Q: A phenylalanine on a target loop sits amid the site, flanked by aliphatic and polar side chains. The target is a JAB domain-containing protein from an unclassified Paenibacillus, possibly just one domain of it.

Target sequence: MNRKIYLSERTMTKMHELTKAYPDVENGGIIFGRMNTRWIKIYDVSDAGPRARRSRYGVVFDNTYLLEYTSRKEAEDHFFVGTWHSHPSGCSTYPSSTDKETMVLLSKNFEICYYPVFCITKFEDGLFSLNFYELNEKQRIATREYILF

The starting minibinder, 66 residues long: MIPGPTAEEMKNPELLRRWLARVKLVYEIQTYFSGGGLSPEERRSIEFIIRLAERLIRRLERERRR

This is the structural model for those sequences.
């Protein structure tokens, strides 16, 4: 319920690079790791893929890329634990109403993942920002701290 | 465009179930994340593939129980 989030430094660096590459549109992908009722350990994220379509309002993912990437991560015992996406320059890292709707739907429709985490990033004026969010039992957004490892 | 299962996955219901789980995950993420979403044609195609895979899995499981 109130799980500790561990984020590998390699994964943080990767999200920084992927966010910096598309500062004026949304980028995003899947968060991979392991979890239980006490912690989430994040080892990697995907990109949206080489055929993704990115805009200020969303990302249309490259399905072939995501399927292949997810298969490789599963072979490494790293599983879906959430999603991440970036917000364009000029926007906050707080979830929009559309983001919250997505969080609610994914939390209800994915029975094998209790309370997936959501990460929102931004790159603006040379500064990378990153925040984790979860929905609580009342479907309210809660910001979560994380520990680098 | 969704790459199909491998020949090994097509013959092994446990592997085909894992492939299908990945397809469903990506479909749900695509459905909820994109502002423009999948086209109606893309959505129908994926749903059709899911139904075919489910039928094949059931047939493979029956054949293994003999």
């Amino acid at each position: 319920m109130n799980r500790k989030i561990y984020l590998s430094e390699r994964t943080m660096t990767k999200m920084h690079e992927l966010t910096k590459a598309y500062p004026d549109v949304e980028n995003g992908g899947i968060i991979f790791g392991r979890m239980n009722t006490r912690w989430i350990k994040i080892y990697d994220v995907s990109d949206a893929g080489p055929r993704a379509r990115r805009s200020r309002y969303g990302v249309v993912f490259d399905n072939t890329y995501l399927l292949e990437y997810t298969s490789r991560k599963e072979a490494e015992d790293h599983f879906f634990v959430g999603t991440w996406h970036s917000h364009p320059s000029g926007c906050s890292t707080y979830p929009s109403s559309t983001d919250k709707e997505t969080m609610v739907l994914l939390s209800k429709n994915f029975e094998i993942c209790y309370y997936p985490v959501f990460c929102i990033t931004k790159f603006e004026d040379g500064l990378f920002s990153l925040n984790f969010y979860e929905l609580n039992e009342k479907q309210r957004i809660a910001t979560r701290e994380y520990i680098l490892f | 465009m969704i790459p199909g299962p491998t020949a090994e996955e097509m013959k092994n219901p446990e592997l085909l179930r894992r492939w299908l789980a990945r397809v469903k995950l990506v479909y749900e993420i695509q459905t909820y994340f994109s502002g423009g979403g999948l086209s109606p044609e893309e959505r129908r195609s994926i749903e059709f593939i899911i139904r075919l895979a489910e039928r094949l899995i059931r047939r493979l499981e029956r054949e293994r129980r003999r």

How do they meet?

A: Every structure and outcome here is computed, and none of these binders has been made or measured. The binder's second helix lies across that phenylalanine, target Phe61, touching it with Ile29, Gln30 and Phe33. Earlier in that helix, Arg22 forms a salt bridge with target Glu74. Each candidate is built from the best design so far, the incumbent, and compared with it.

Q: What happens with Pro3Lys, Val26Ile, Gln30Leu and Tyr32Gly in the binder?

A: The candidate ranks worse and has no reliable pose. In the incumbent, Pro3 and Val26 rest against target Leu67, Tyr32 against target Leu105, and Gln30 hydrogen-bonds to target Asn63 and the Phe61 backbone. Leucine's side chain cannot make those bonds, a plausible cost, though no substitution is isolated.

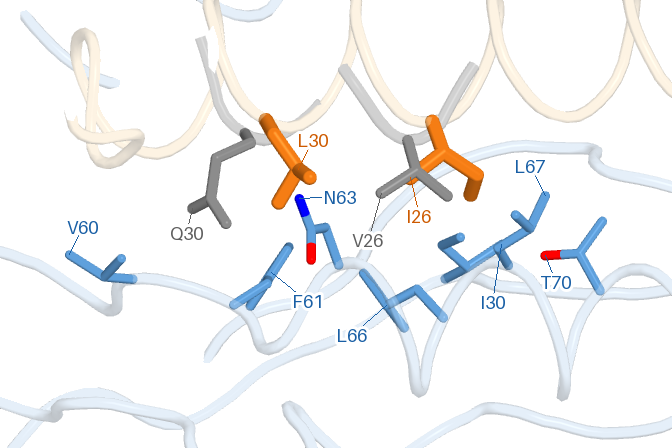
Val26Ile and Gln30Leu near target Phe61, Asn63 and Leu67, with old side chains gray, new ones orange and target residues blue. In every panel, a dashed line is a polar contact in that particular model; the text goes by what most predictions agree on, which may be fewer bonds.

Q: And Glu28Leu, on the second helix?

A: It is predicted to be harmless, but no gain, so the incumbent stays. The side chain trades target Asn109 for Leu106, a natural partner for leucine, while binder Val23 loses touch with target Leu67.

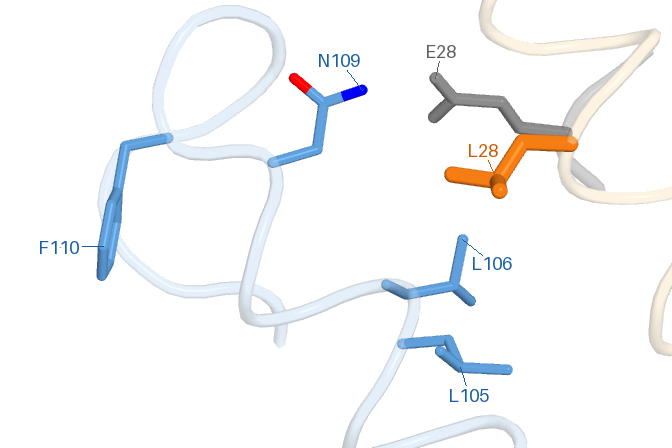
Glu28Leu beside target Leu105, Leu106 and Asn109.

Q: How about Pro3Leu, Gln30Ser, Tyr32Ile and Phe33Asn?

A: The predicted effect is negative, and the binder's placement becomes uncertain. Its Phe33 normally nestles among target Phe61, Thr83, His85 and Thr102. Small, polar asparagine probably fills that space poorly, and serine may be too short to reach Gln30's partners.

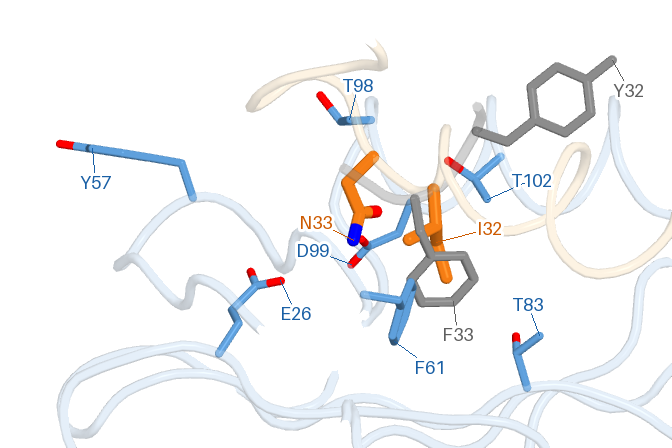
Phe33Asn and Tyr32Ile, overlaid on the incumbent's pose, near target Phe61, Thr83 and Thr102.

Q: What does Ser34Ala do at the end of that helix?

A: It ranks about the same and is not kept. Alanine touches target Val60 as serine does, suggesting that the hydroxyl is dispensable. Binder Ile29 loses contact with target Phe80 at no evident cost.

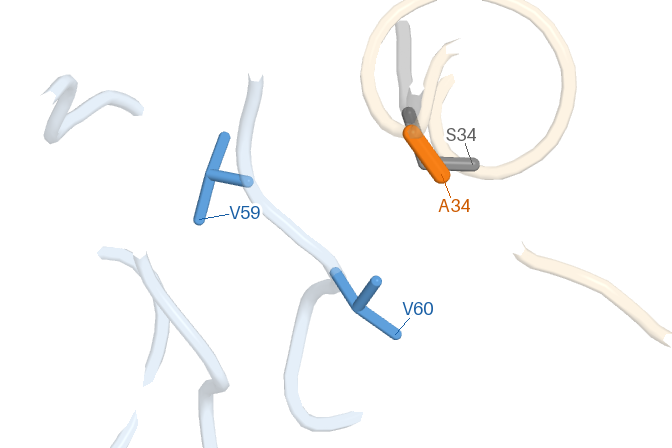
Ser34Ala next to target Val59 and Val60.

Q: What of Arg18Glu, Leu25Ala and Gln30Asn?

A: They are expected to hurt badly, and no dependable pose emerges. Binder Arg18 has no steady partner, but Leu25 leans on target Phe80 and Phe110. Alanine would leave those rings less covered, and shortening Gln30 could strain its hydrogen bonds. The blame cannot be apportioned.

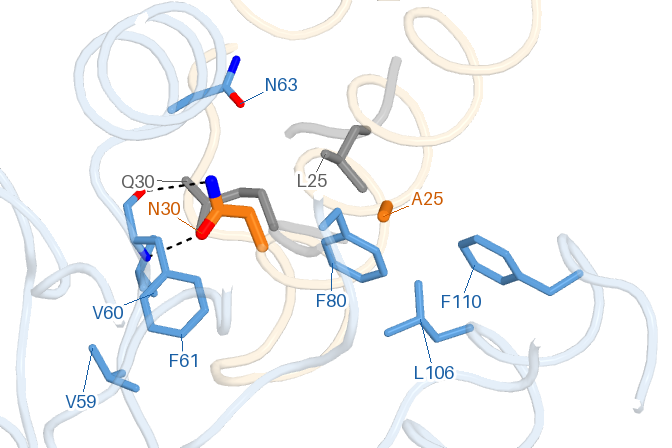
Gln30Asn and Leu25Ala with target Phe61, Asn63, Phe80 and Phe110.

Q: And Leu25Phe by itself?

A: This candidate ranks far worse, with no trustworthy placement. An aromatic ring might seem suited to target Phe80 and Phe110, but the space leucine occupies apparently cannot accept a larger, flat side chain. Hydrophobic character alone is not enough.

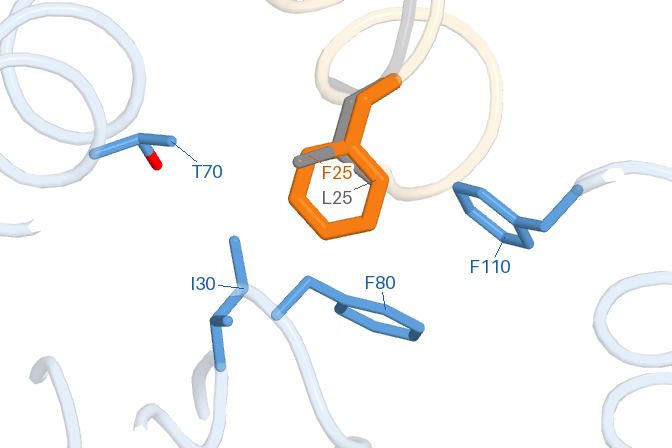
Leu25Phe among target Ile30, Thr70, Phe80 and Phe110.

Q: How do Arg18Lys, Val23Tyr and Tyr32Lys fare?

A: They are predicted to be very harmful, leaving the pose unresolved. Tyrosine may crowd the spot where binder Val23 meets target Leu67, and Lys32 puts a charge where a ring lay against target Thr102 and Leu105. Either could contribute.

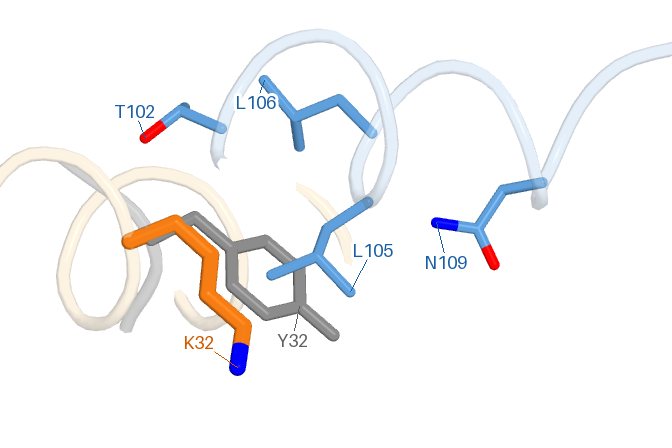
Tyr32Lys near target Thr102, Leu105 and Leu106.

Q: What about Glu28Leu, Tyr32Gly and Gly37Arg?

A: The candidate ranks better and becomes the incumbent. Binder Leu28 lies against target Leu105, Leu106 and Asn109. Gly32 gives up the ring's packing but keeps the backbone hydrogen bond to target Thr102, and loop residue Arg37 grazes target Arg53 and Val60. Binder Lys24 and Thr31 gain contacts with target Ile112 and Leu105, respectively. Removing the ring may let the helix settle differently. Glu28Leu alone is neutral, so the gain seems to need at least one companion.

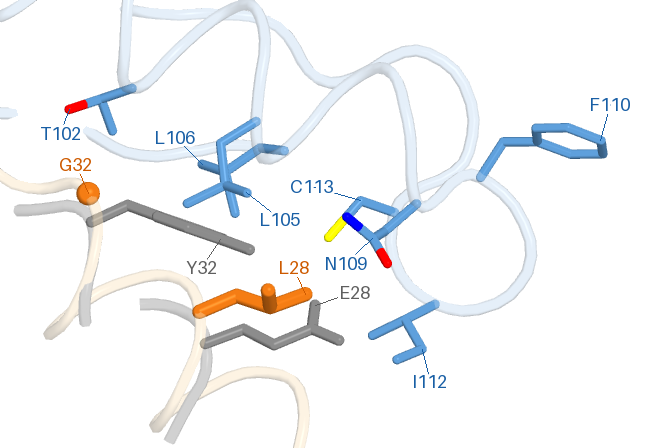
Glu28Leu and Tyr32Gly facing target Thr102, Leu105, Leu106 and Asn109.

Q: And Gly35Arg, in the loop after the second helix?

A: The predicted effect is strongly positive, and it is carried forward. Glycine has no steady contact, whereas arginine forms a salt bridge with target Asp99, lies along Thr98, and hydrogen-bonds to Thr102 and the Tyr57 backbone. Its length and charged, bond-donating tip appear well matched to this polar patch. Binder Glu42 and the Arg37 backbone also gain bonds to target Arg53.

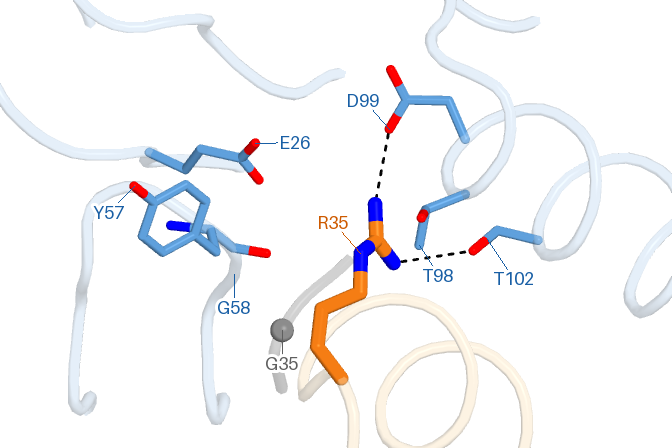
Gly35Arg with target Tyr57, Thr98, Asp99 and Thr102.

Q: What does Trp19Phe do, early in the second helix?

A: It is expected to help, and joins the incumbent. Neither ring steadily touches the target. Binder Ile2 picks up target Asn63, but the contacts do not clearly explain the gain.

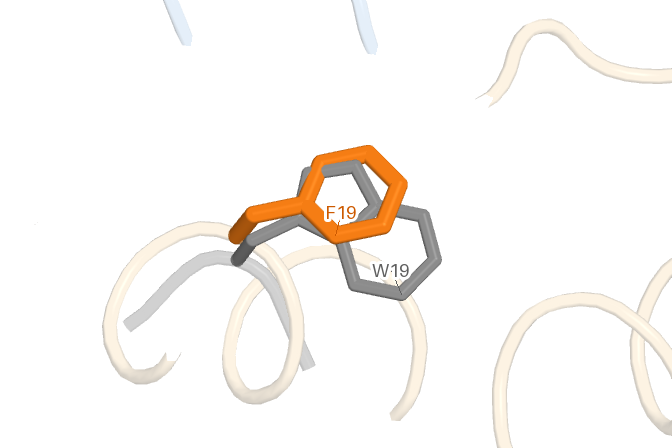
Trp19Phe, with no target residue near enough to draw.

Q: How about Leu28Phe, Arg35Met, Arg37Lys and Leu38Phe?

A: Together they rank worse. Binder Met35 still reaches target Tyr57 and Thr98, but loses arginine's hydrogen bonds and its salt bridge to target Asp99. That is a likely cost, although Phe28 also loses target Leu106 and the effects are not separated.

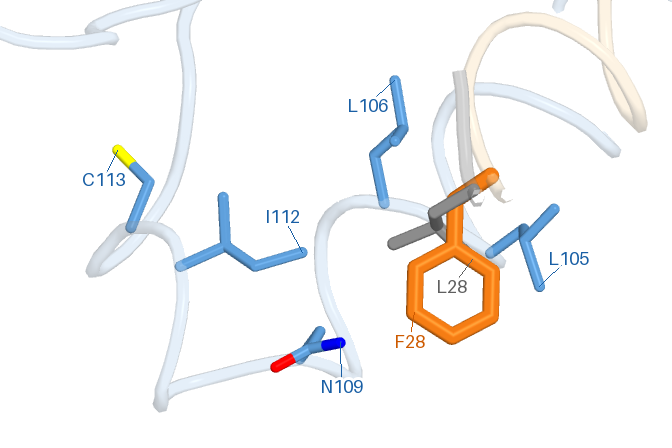
Leu28Phe beside target Leu105, Leu106 and Asn109.

Q: And Leu38Ile?

A: The predicted effect is neutral, so leucine stays. Either isomer only brushes target Arg53, Val60 and Asn63 from the binder's loop, which probably makes its branching unimportant.

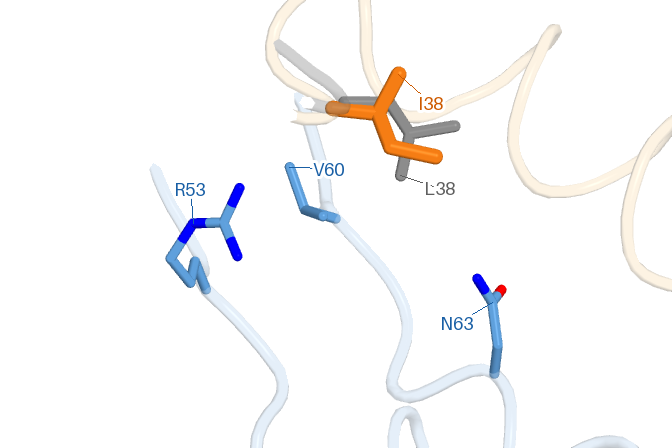
Leu38Ile near target Arg53, Val60 and Asn63.

Q: What comes of Ile2Phe, Leu25His, Phe33Tyr and Arg37Lys?

A: The set is predicted to be harmful. Binder Tyr33 adds a hydrogen bond to target Thr83, and Phe2 keeps isoleucine's partners. However, Lys37 loses the bond to target Ser55, and His25 brings a polar ring against target Phe80 and Phe110, perhaps a poor match. A new hydrogen bond does not guarantee a better design.

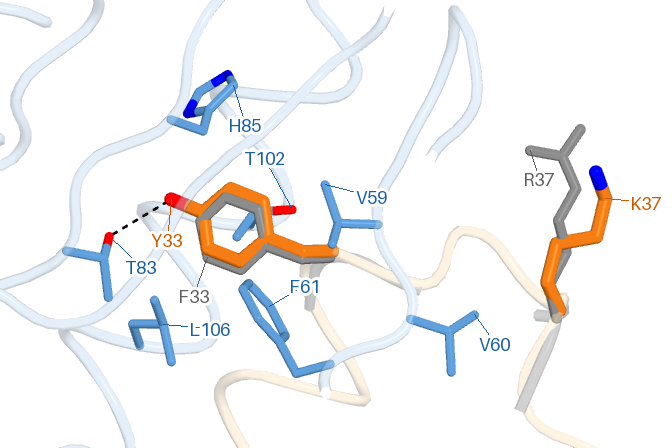
Phe33Tyr and Arg37Lys with target Val60, Phe61, Thr83 and His85.

Q: What about Ile29Leu, with Arg44Glu, Ile46Leu and Ile49Met in the third helix?

A: They are predicted to be helpful, and all four enter the incumbent. Binder Leu29 keeps target Ile30 and Phe61 while exchanging Phe80 and Thr83 for Leu106. Binder Leu46 still touches target Asn63, which gains a hydrogen bond from the binder's Glu42 backbone. Positions 44 and 49 have no steady target contact. Repacking at 29 or a shift of the third helix could be responsible.

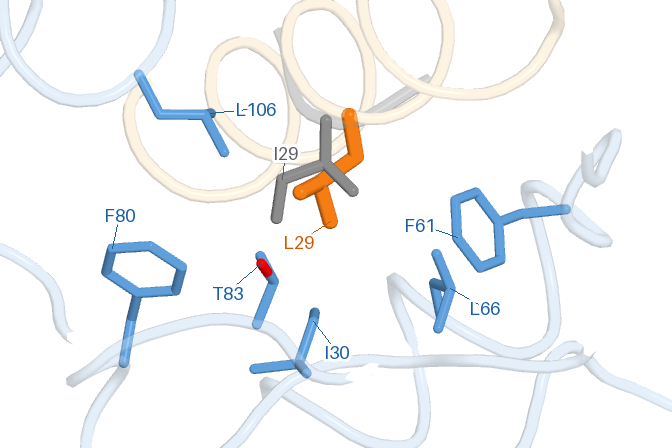
Ile29Leu among target Ile30, Phe61, Phe80 and Leu106.

Q: And Leu28Asn, Gln30Phe and Leu38Gln?

A: These are expected to hurt. Binder Phe30 rests on target Val60 and Asn63 but cannot reproduce glutamine's hydrogen bonds. Asn28 loses target Asn109 and offers a polar group to hydrophobic Leu105. Both are plausible costs, while binder Gln38 remains peripheral.

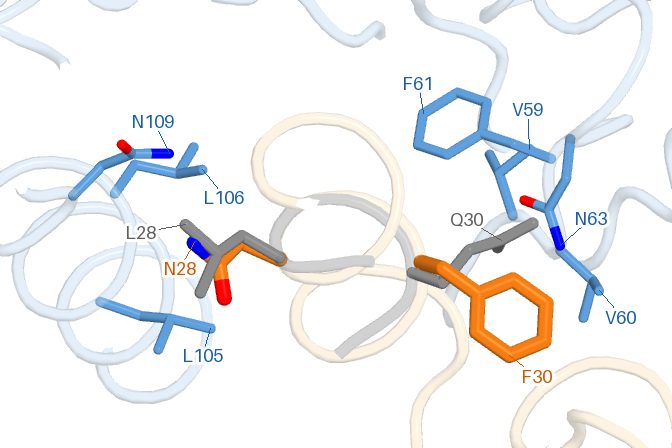
Gln30Phe and Leu28Asn near target Phe61, Asn63, Leu105 and Asn109.

Q: How does Arg37Met fare alone?

A: It ranks level with the incumbent, which keeps arginine. Methionine preserves the backbone bond to target Arg53 and replaces the hydrogen bond to target Ser55 with packing against Ser55, Gly58 and Val60. A positive charge seems optional here.

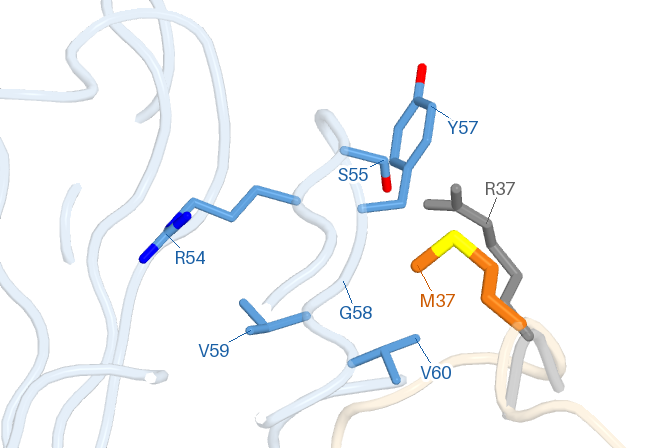
Arg37Met alongside target Ser55, Gly58 and Val60.

Q: What of Arg22Gln, Ser34Val, Glu42Gln and Leu46Gln?

A: The predicted effect is strongly negative, with no credible pose. Neutral glutamines cannot form the salt bridges from binder Arg22 to target Glu74 and from binder Glu42 to target Arg53. Branched valine might also disturb the backbone bond between binder Ser34 and target Val59, and Gln46 alters a contact with target Asn63. No single cause is established.

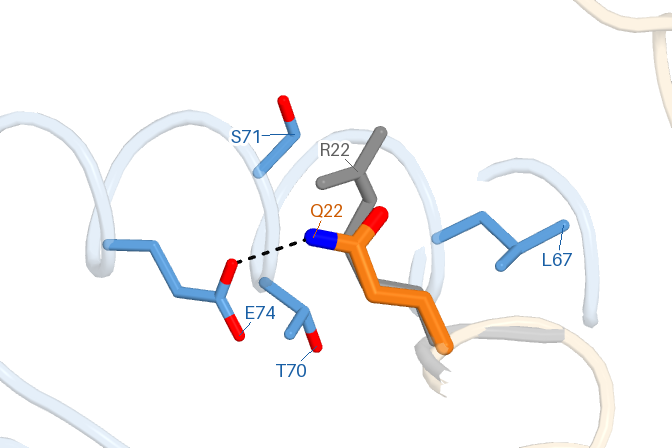
Arg22Gln near target Thr70, Ser71 and Glu74.

Q: And Pro3Gly, Gln30Asn and Arg37Met?

A: This candidate ranks worse. Binder Gly3 loses proline's contact with target Thr64 and may loosen the N-terminal loop. Asn30 keeps glutamine's hydrogen bonds, though its shorter reach might shift the helix, and binder Ser34 loses target Val60. Arg37Met is neutral alone, so suspicion falls on the other two.

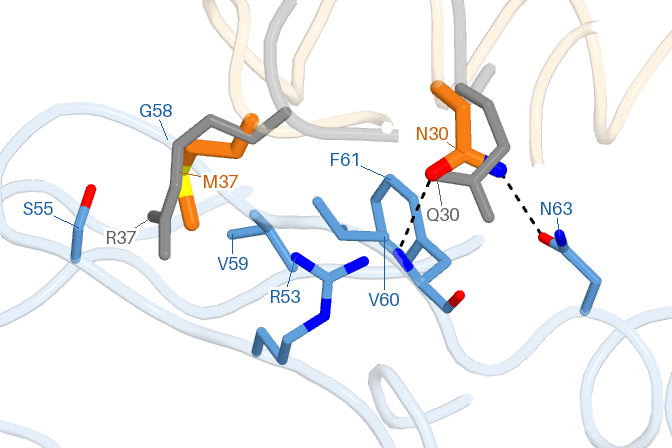
Arg37Met and Gln30Asn with target Arg53, Ser55, Phe61 and Asn63.

Q: What does Glu42Ala do?

A: It is predicted to be harmless, and the incumbent is unchanged. Alanine gives up the salt bridge to target Arg53 and the backbone bond to target Asn63, which it now only skims. That bridge apparently contributes little, as is common when water competes for charged groups.

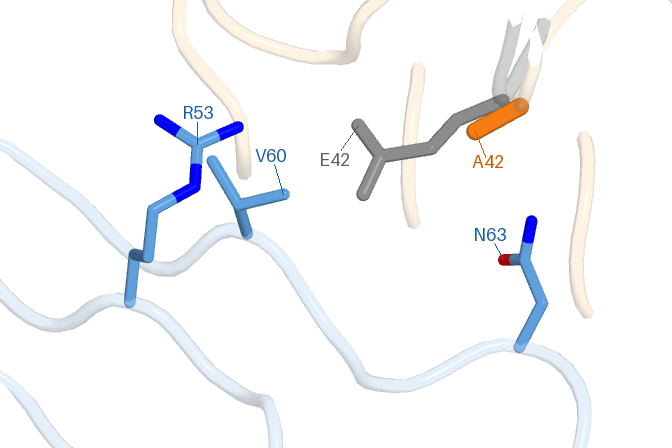
Glu42Ala near target Arg53, Val60 and Asn63.

Q: Which design is best overall?

A: The one carrying Trp19Phe, Glu28Leu, Ile29Leu, Tyr32Gly, Gly35Arg, Gly37Arg, Arg44Glu, Ile46Leu and Ile49Met. It ranks far better than the start, and its interface is predicted with confidence.

Its sequence: MIPGPTAEEMKNPELLRRFLARVKLVYLLQTGFSRGRLSPEERESLEFMIRLAERLIRRLERERRR

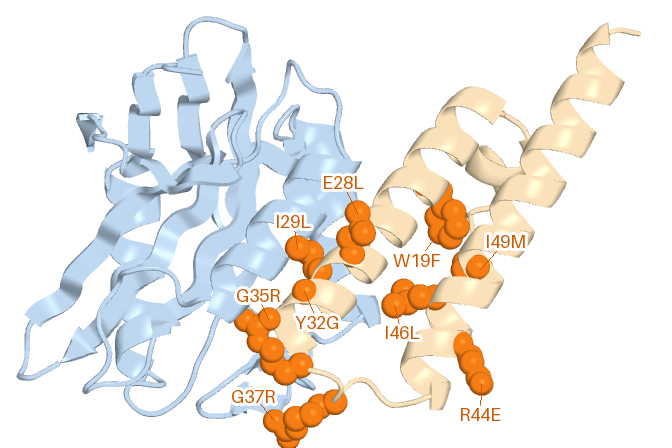
The final complex, with the target pale blue, the binder pale orange and side chains that differ from the start as orange spheres.

Q: So what does this target want from a binder?

A: The predictions favor a helix with a closely fitted hydrophobic face: Leu25 against target Phe80 and Phe110, Val26 against target Leu66 and Leu67, Leu28 against target Leu105, and Leu29 and Phe33 around target Phe61. Glycine serves at 32, though that is supported only in combination.

Around this face they favor long polar side chains. The clearest case is Arg35, reaching target Asp99 and its neighbors. Gln30, bonded to target Phe61 and Asn63, and Arg22, paired with target Glu74, look worth keeping, on evidence from grouped substitutions. Phenylalanine is preferred to tryptophan at binder position 19 for unclear reasons, while positions 34, 37, 38 and 42 each tolerate the single substitution tried.

Above all, the predictions disfavor phenylalanine at binder position 25. Less conclusively, they argue against small or polar replacements for Leu25 and Phe33, against replacing Gln30, and against removing the charge from Arg22 or Arg35.